Interviewer: The target is a four-helix bundle copper-binding protein from a Chloroflexota bacterium.

Its sequence is: MPQNTQNQGNQPGQVEIQQCIRDCMNCYHVCLQTAKACQQAGGEHARQEHIWMLHDCADMCQAAAHFLEHSNPLYGYVTSAAAQITNHTGEQCALMGDDDCANACKTASWSLQQVSKMVAF

The starting minibinder is: IKRALKYLELALKALARHIISLAVLKDPEKVEQDERVFAKGARDGARGMKRMAEEDPSLKDDTDEYIRIAREVGEGMREAVRKA

Modelled complex:
Amino acid sequence: MPQNTQNQGNQPGQVEIQQCIRDCMNCYHVCLQTAKACQQAGGEHARQEHIWMLHDCADMCQAAAHFLEHSNPLYGYVTSAAAQITNHTGEQCALMGDDDCANACKTASWSLQQVSKMVAF
Amino acid sequence: IKRALKYLELALKALARHIISLAVLKDPEKVEQDERVFAKGARDGARGMKRMAEEDPSLKDDTDEYIRIAREVGEGMREAVRKA
């Protein structure tokens, strides 16, 4: 069981936080790339509501990464909201066949959920 | 503090716009689910800001502003969802 691997220099939960930052920044970039590709594709992919959802997801991921990077004590509220947005955006992307975006959003949603559970309330 | 408040405002508005998009897409189950997340987040955030202002009274103006913005965003979101 690999659960007790110890590294010097990290607090408990720091590995999960750093992973979440990476997943959020990846999701941010993929959502923006997908929005651009969807605009160019036209049709159902370019529906304004779908484009807005992708940009809102990107904004949310950026905000979450910022709070985690700066260790802001309020990050739990932001990461909880981000987890829901990434989950729903991922589902929409999967329905549209945008699998790279769906996977990036799903990965970020999982990481955000784990980090949200670590917040003292 | 200013930077943290900017990102909180960004996050709150992004979630509200997301919920409005779900309402336009006629997905009432997700709208209801995410409205609950919005409400919980707004309450928990206001509580956290209040606690911060109790520990550092110089933050009172900032926490009051966050609470005002959260209320306004929530009211606008609910109106837009109702009209969708």

Every structure and binding outcome here is computed, and none is measured.

For the first round, tell me what the binder substitution H18R does to predicted affinity for the target.

Designer: It lowers it. H18, on the binder's first helix, rests against the target's I85 and H88 and hydrogen-bonds to that histidine. With arginine there, the binder cannot be placed reliably. A longer, charged side chain may not fit the site. The starting design remains the baseline.

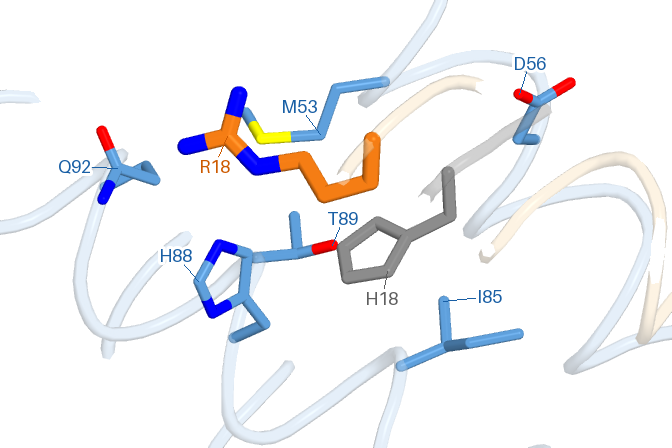
Binder substitution H18R, with the old side chain gray, the new one orange, and target residues including I85 and H88 blue. Throughout, dashed lines are the polar contacts of just the one model drawn; the description keeps to bonds found in a majority of the models.

Interviewer: Is the H18W variant worth pursuing for binding?

Designer: No, it is predicted to bind worse, and again no dependable binding arrangement emerges. Tryptophan offers a ring and a hydrogen-bond donor, as histidine does, so its extra bulk is a plausible problem. H18 stays.

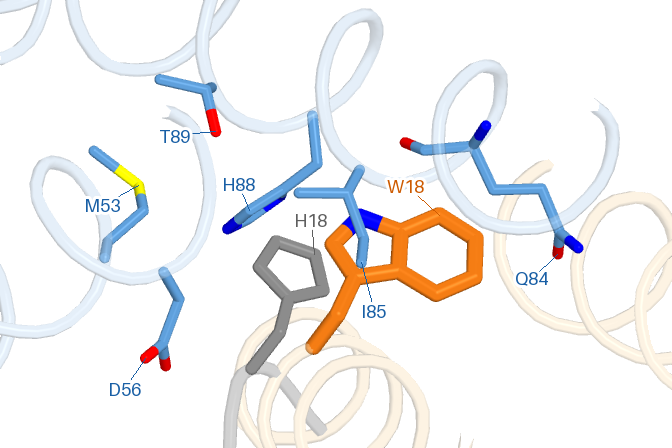
Binder substitution H18W near target residues M53, D56, I85 and H88.

Interviewer: Were the binder to carry R3E and G41F, how would it fare relative to the baseline?

Designer: Likely far better, and both carry forward. Binder position 3 touches the target's H66 as either arginine or glutamate. On the second helix, G41 has no consistent contact, whereas F41 lies against the target's Y77, V78 and A81. Covering that hydrophobic patch with a ring probably helps, though neither substitution is tested alone.

The first helix adjusts too. For instance, binder R17 reaches target W52, and binder H18 trades its contacts with target H88 for a backbone hydrogen bond to target D56.

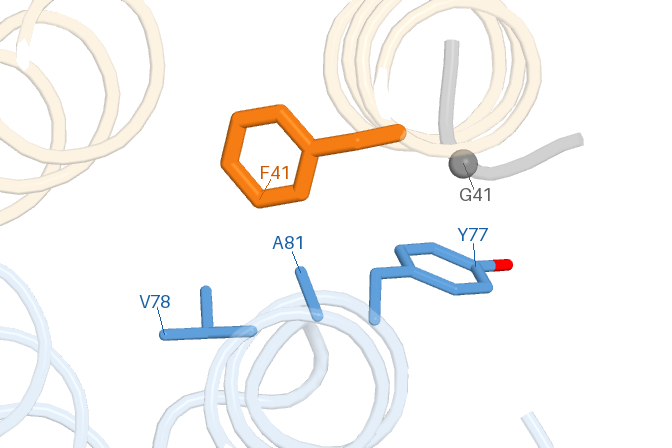
Binder substitution G41F beside target residues Y77, V78 and A81.

Interviewer: Compare a variant carrying R17Q and D61G with this baseline. Which is expected to bind more tightly?

Designer: The baseline, so neither is kept. Binder R17 lies along the target's W52 and D56 and forms a salt bridge with the aspartate. Glutamine touches both but has no charge to pair. That may explain the decline, although D61G, away from the interface, could also loosen the binder's third helix.

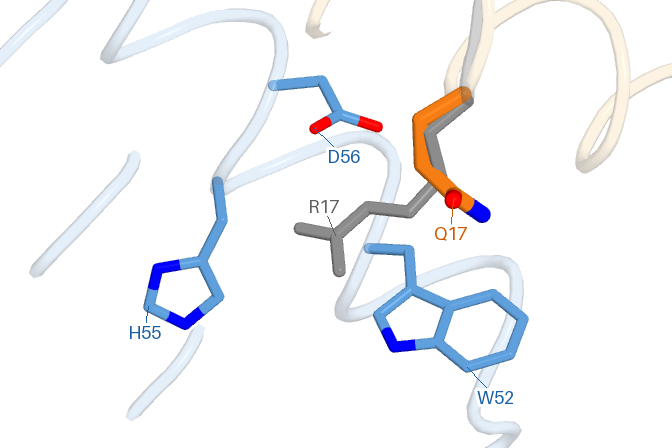
Binder substitution R17Q with target residues W52, H55 and D56.

Interviewer: Tell me what H18R does to predicted affinity now that the binder has E3 and F41.

Designer: It lowers it sharply. The histidine contacts the target's D56 and I85, while the arginine variant again has no trustworthy placement. The improved background apparently cannot compensate, and the baseline stands.

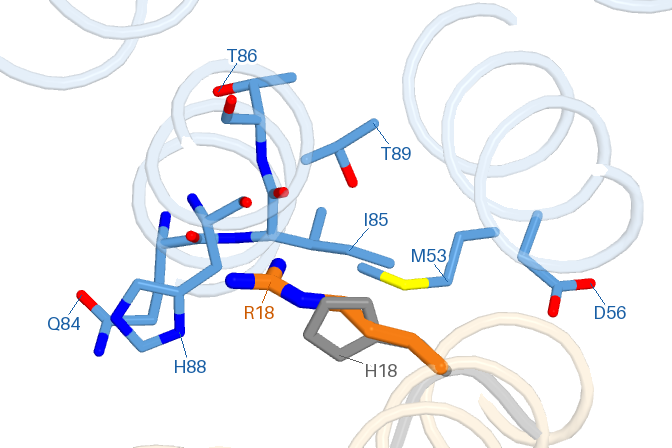
Binder substitution H18R laid onto the earlier design's pose, near target residues M53, D56, I85 and H88.

Interviewer: Is L10R worth pursuing?

Designer: Not for binding, which is predicted to be about the same. Leucine and arginine both lean on the target's D59 from the first helix. Opposite charges might suggest a salt bridge, but none appears in the model. The baseline keeps L10.

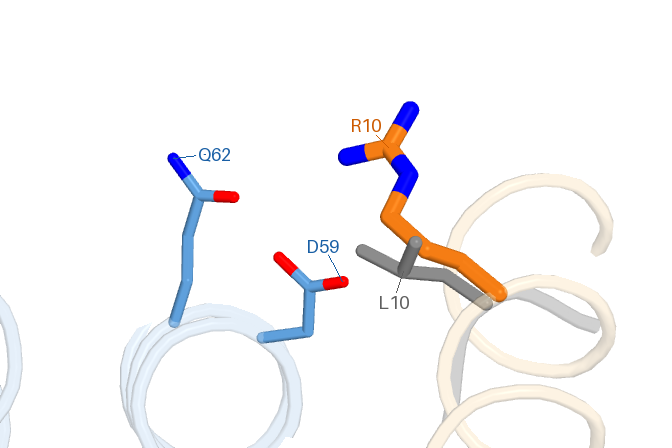
Binder substitution L10R beside target residues D59 and Q62.

Interviewer: How would a binder with V37S and D44N fare against the baseline?

Designer: Likely far worse, so both are dropped. On the second helix, V37 meets the target's A81 and Q84, and D44 meets its Y77. The variant's position on the target is too uncertain to read contacts from. Serine gives up valine's nonpolar surface and asparagine removes a charge, but this round cannot separate their effects.

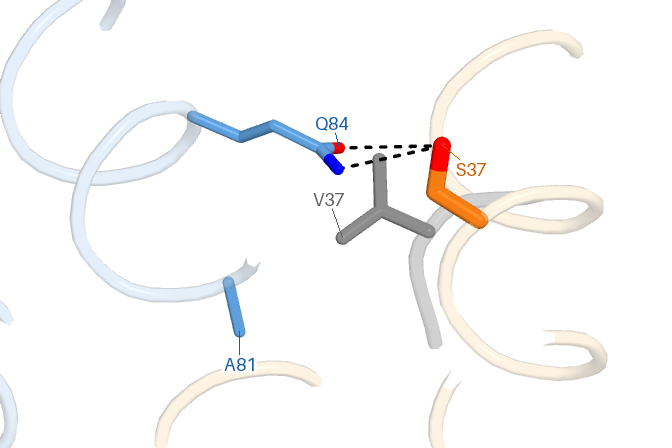
Binder substitution V37S with target residues A81 and Q84.

Interviewer: Between the D34F variant and the baseline, which binds more tightly in the predictions?

Designer: The D34F variant, which becomes the baseline. Binder D34, on the second helix, hydrogen-bonds to the target's Q84 and H88. Phenylalanine gives up those bonds but lies across the target's Q84, I85 and H88. I infer that burying this surface is worth more than polar bonds that compete with water.

Elsewhere, binder A14 reaches target M60, binder H18 reaches target M53, and binder R17 forms a salt bridge with target D59. The binder's K30 and Q33 lose touch with the target's E91 and H88, respectively.

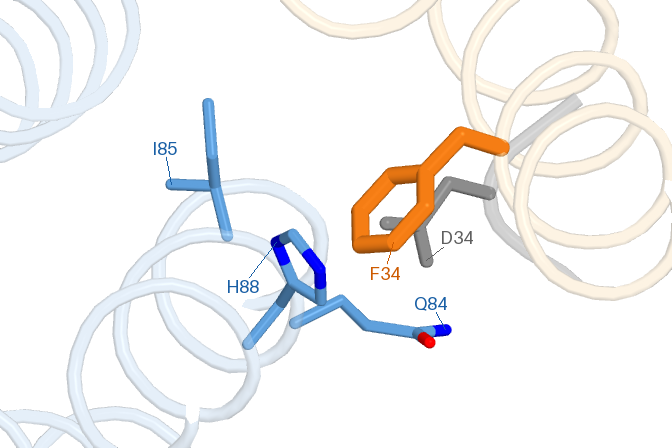
Binder substitution D34F beside target residues Q84, I85 and H88.

Interviewer: What does A11Y do to computed affinity?

Designer: It lowers it a great deal. A11, on the first helix, sets its methyl group against the target's M60. With tyrosine, no convincing complex is predicted. The helices probably approach too closely here to admit a large ring, and alanine stays.

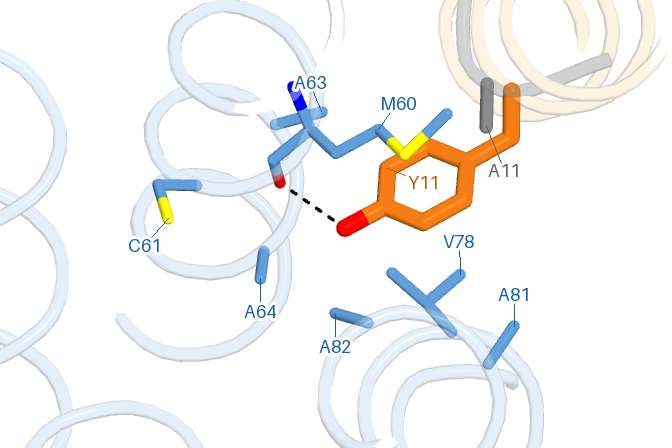
Binder substitution A11Y among target residues including M60, A63, V78 and A81.

Interviewer: Is the variant with E3D and L15F worth pursuing for binding?

Designer: No, it is expected to bind far worse and is set aside. Binder position 3 still touches target H66. Further along the first helix, L15 only grazes the target's M60 and A81, while F15 presses against its A81 and I85.

However, binder R17 loses target W52, and the binder's H18 and Q33 lose their hydrogen bonds to target D56 and Q84. The ring may displace its neighbours, though E3D could contribute.

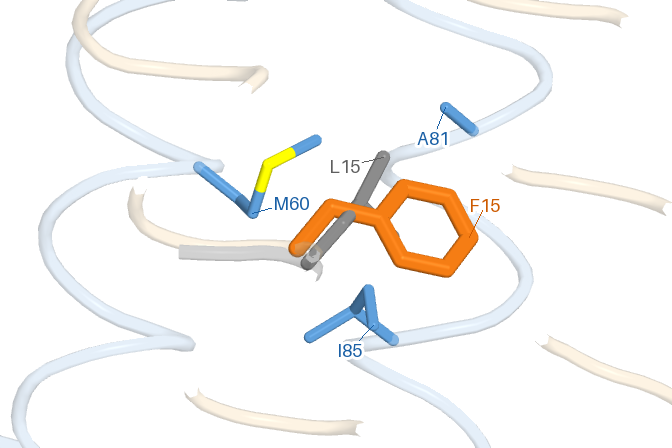
Binder substitution L15F with target residues M60, A81 and I85.

Interviewer: Were the binder to carry S21K, how would it fare?

Designer: Likely far worse than the baseline. S21, on the first helix, nestles against the target's E49 and M53. Lysine instead runs along the target's W52 and M53 and forms a salt bridge with its D56. Meanwhile, binder H18 loses its contacts with that aspartate, and binder R17 loses target W52. The new charge pair seems to crowd out a better arrangement, so serine remains.

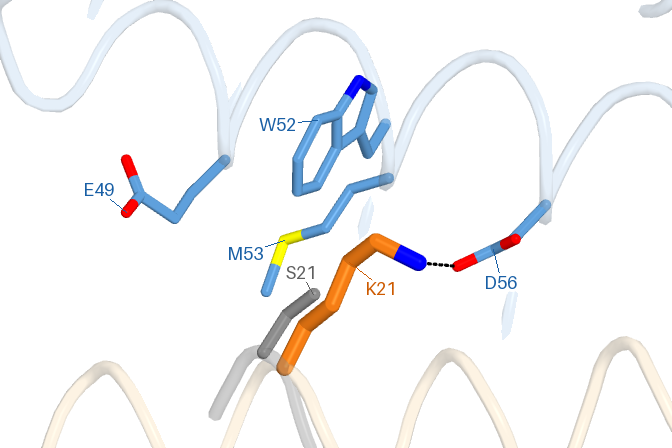
Binder substitution S21K near target residues E49, W52, M53 and D56.

Interviewer: Compare Q33A plus F34D with the baseline. Which has the tighter modelled binding?

Designer: The baseline, by a wide margin, and it is retained. Binder D34 recovers its hydrogen bonds to the target's Q84 and H88 but lacks the ring's contact with I85. Binder A33 loses glutamine's hydrogen bond to target Q84, and the binder's A14 and H18 also shed contacts. This agrees with the earlier D34F result, and removing the glutamine may add to the cost.

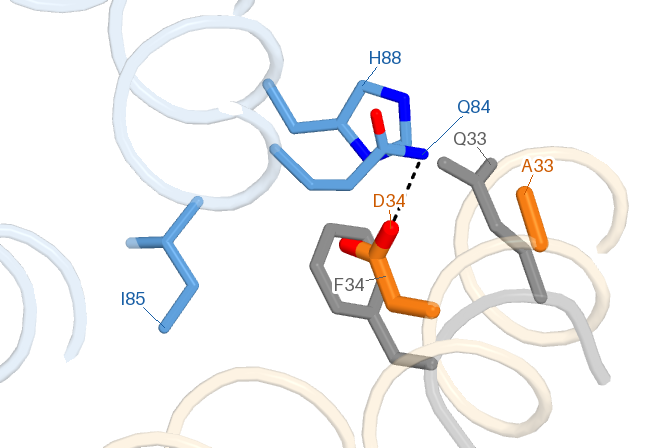
Binder substitutions F34D and Q33A beside target residues Q84, I85 and H88.

Interviewer: Tell me what E3H and L22K together do to predicted affinity.

Designer: They lower it, so neither carries forward. Binder H3 only brushes target H66. On the same helix, L22 spans the target's M53 and H88, whereas lysine hydrogen-bonds to H88 and leaves the methionine. The binder's H18 and S21 lose that methionine too. Uncovering its hydrophobic side chain is a plausible cost, but either substitution could matter.

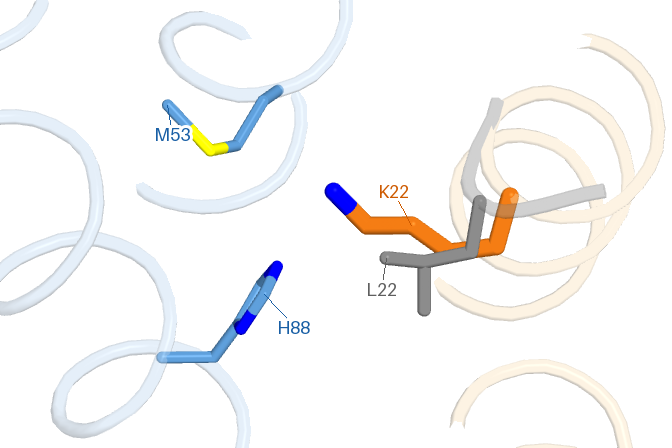
Binder substitution L22K with target residues M53 and H88.

Interviewer: Is F34Y combined with R51K worth pursuing?

Designer: No, its predicted binding is far worse, and the baseline holds. Binder Y34 still touches the target's Q84 and I85 and adds a hydrogen bond to the Q84 backbone, but no longer covers H88. Binder Q33 also loses its bond to target Q84. Position 51, on the binder's second helix, has no consistent contact in either form. The hydroxyl may reposition the ring, though these modest changes don't fully explain so large a drop.

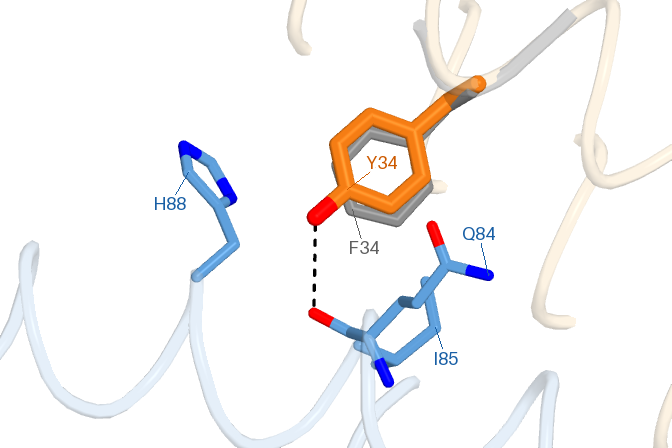
Binder substitution F34Y beside target residues Q84, I85 and H88.

Interviewer: With L25Y, how would the binder fare relative to the baseline?

Designer: Likely far worse. L25, on the first helix, touches the target's R47, E49 and M53, and tyrosine keeps only the latter two. Binder H18 also parts from target D56, and binder Y7 from target Q62. Losses that far away suggest that the larger side chain shifts the helix. Leucine stays.

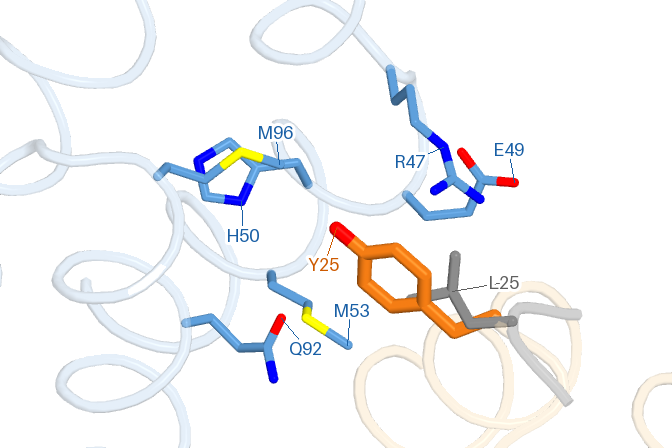
Binder substitution L25Y near target residues including R47, E49 and M53.

Interviewer: Compare the G45V variant with the baseline. Which is predicted to bind more tightly?

Designer: The G45V variant, and it becomes the baseline. G45, on the second helix, scarcely reaches the target's Y77, while valine sits against it. The added nonpolar contact is a likely reason, and replacing a flexible glycine may also steady the helix.

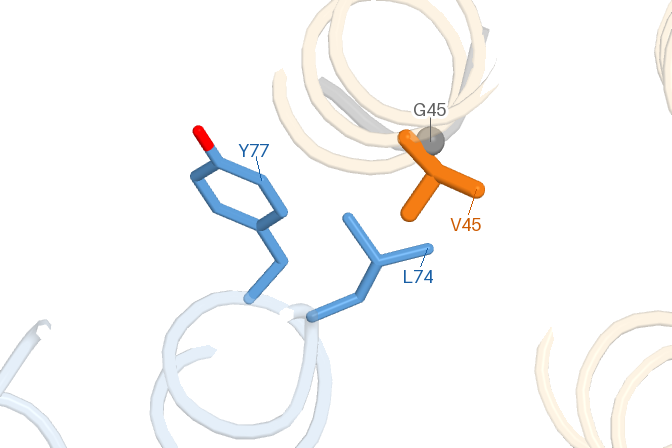
Binder substitution G45V with target residues L74 and Y77.

Interviewer: Which design comes out best overall?

Designer: The one carrying R3E, D34F, G41F and G45V. It is predicted to bind far better than the start, with a confidently modelled interface.

Its sequence is: IKEALKYLELALKALARHIISLAVLKDPEKVEQFERVFAKFARDVARGMKRMAEEDPSLKDDTDEYIRIAREVGEGMREAVRKA

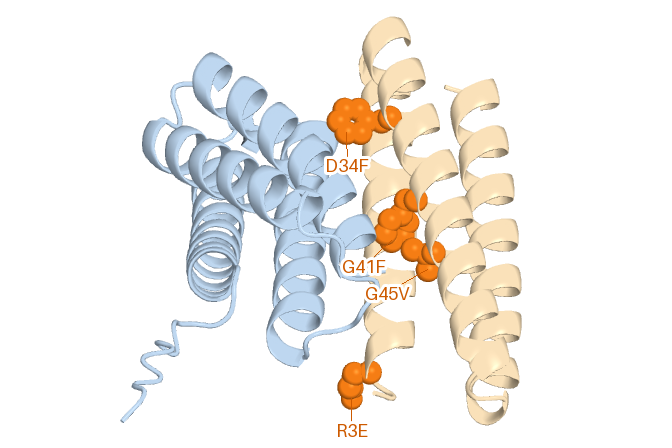
The whole final complex, with the target pale blue, the binder pale orange, and side chains that differ from the start as orange spheres.

Interviewer: What does this target want from a binder?

Designer: On the binder's second helix, the predictions favor hydrophobic side chains. F34 covers the target's Q84, I85 and H88, F41 covers its Y77, V78 and A81, and V45 adds to the contact with Y77. The evidence for F41, and for keeping binder Q33, V37 and D44, comes only from paired substitutions.

On the first helix, they favor small residues at 11 and 21, histidine at 18 near target D56 and H88, and leucine at 25 against target M53. Paired substitutions also suggest keeping leucines at 15 and 22, and arginine at 17 for its salt bridge with target D56. Binder Y7 lies across the target's Q62, A63, H66 and F67 but is never varied, while binder position 10 accepts leucine or arginine.

The predictions argue against extra bulk at binder positions 11, 18, 21 and 25, and against a more polar residue at 34. They favor filling open space with nonpolar side chains while preserving the neighbouring contacts.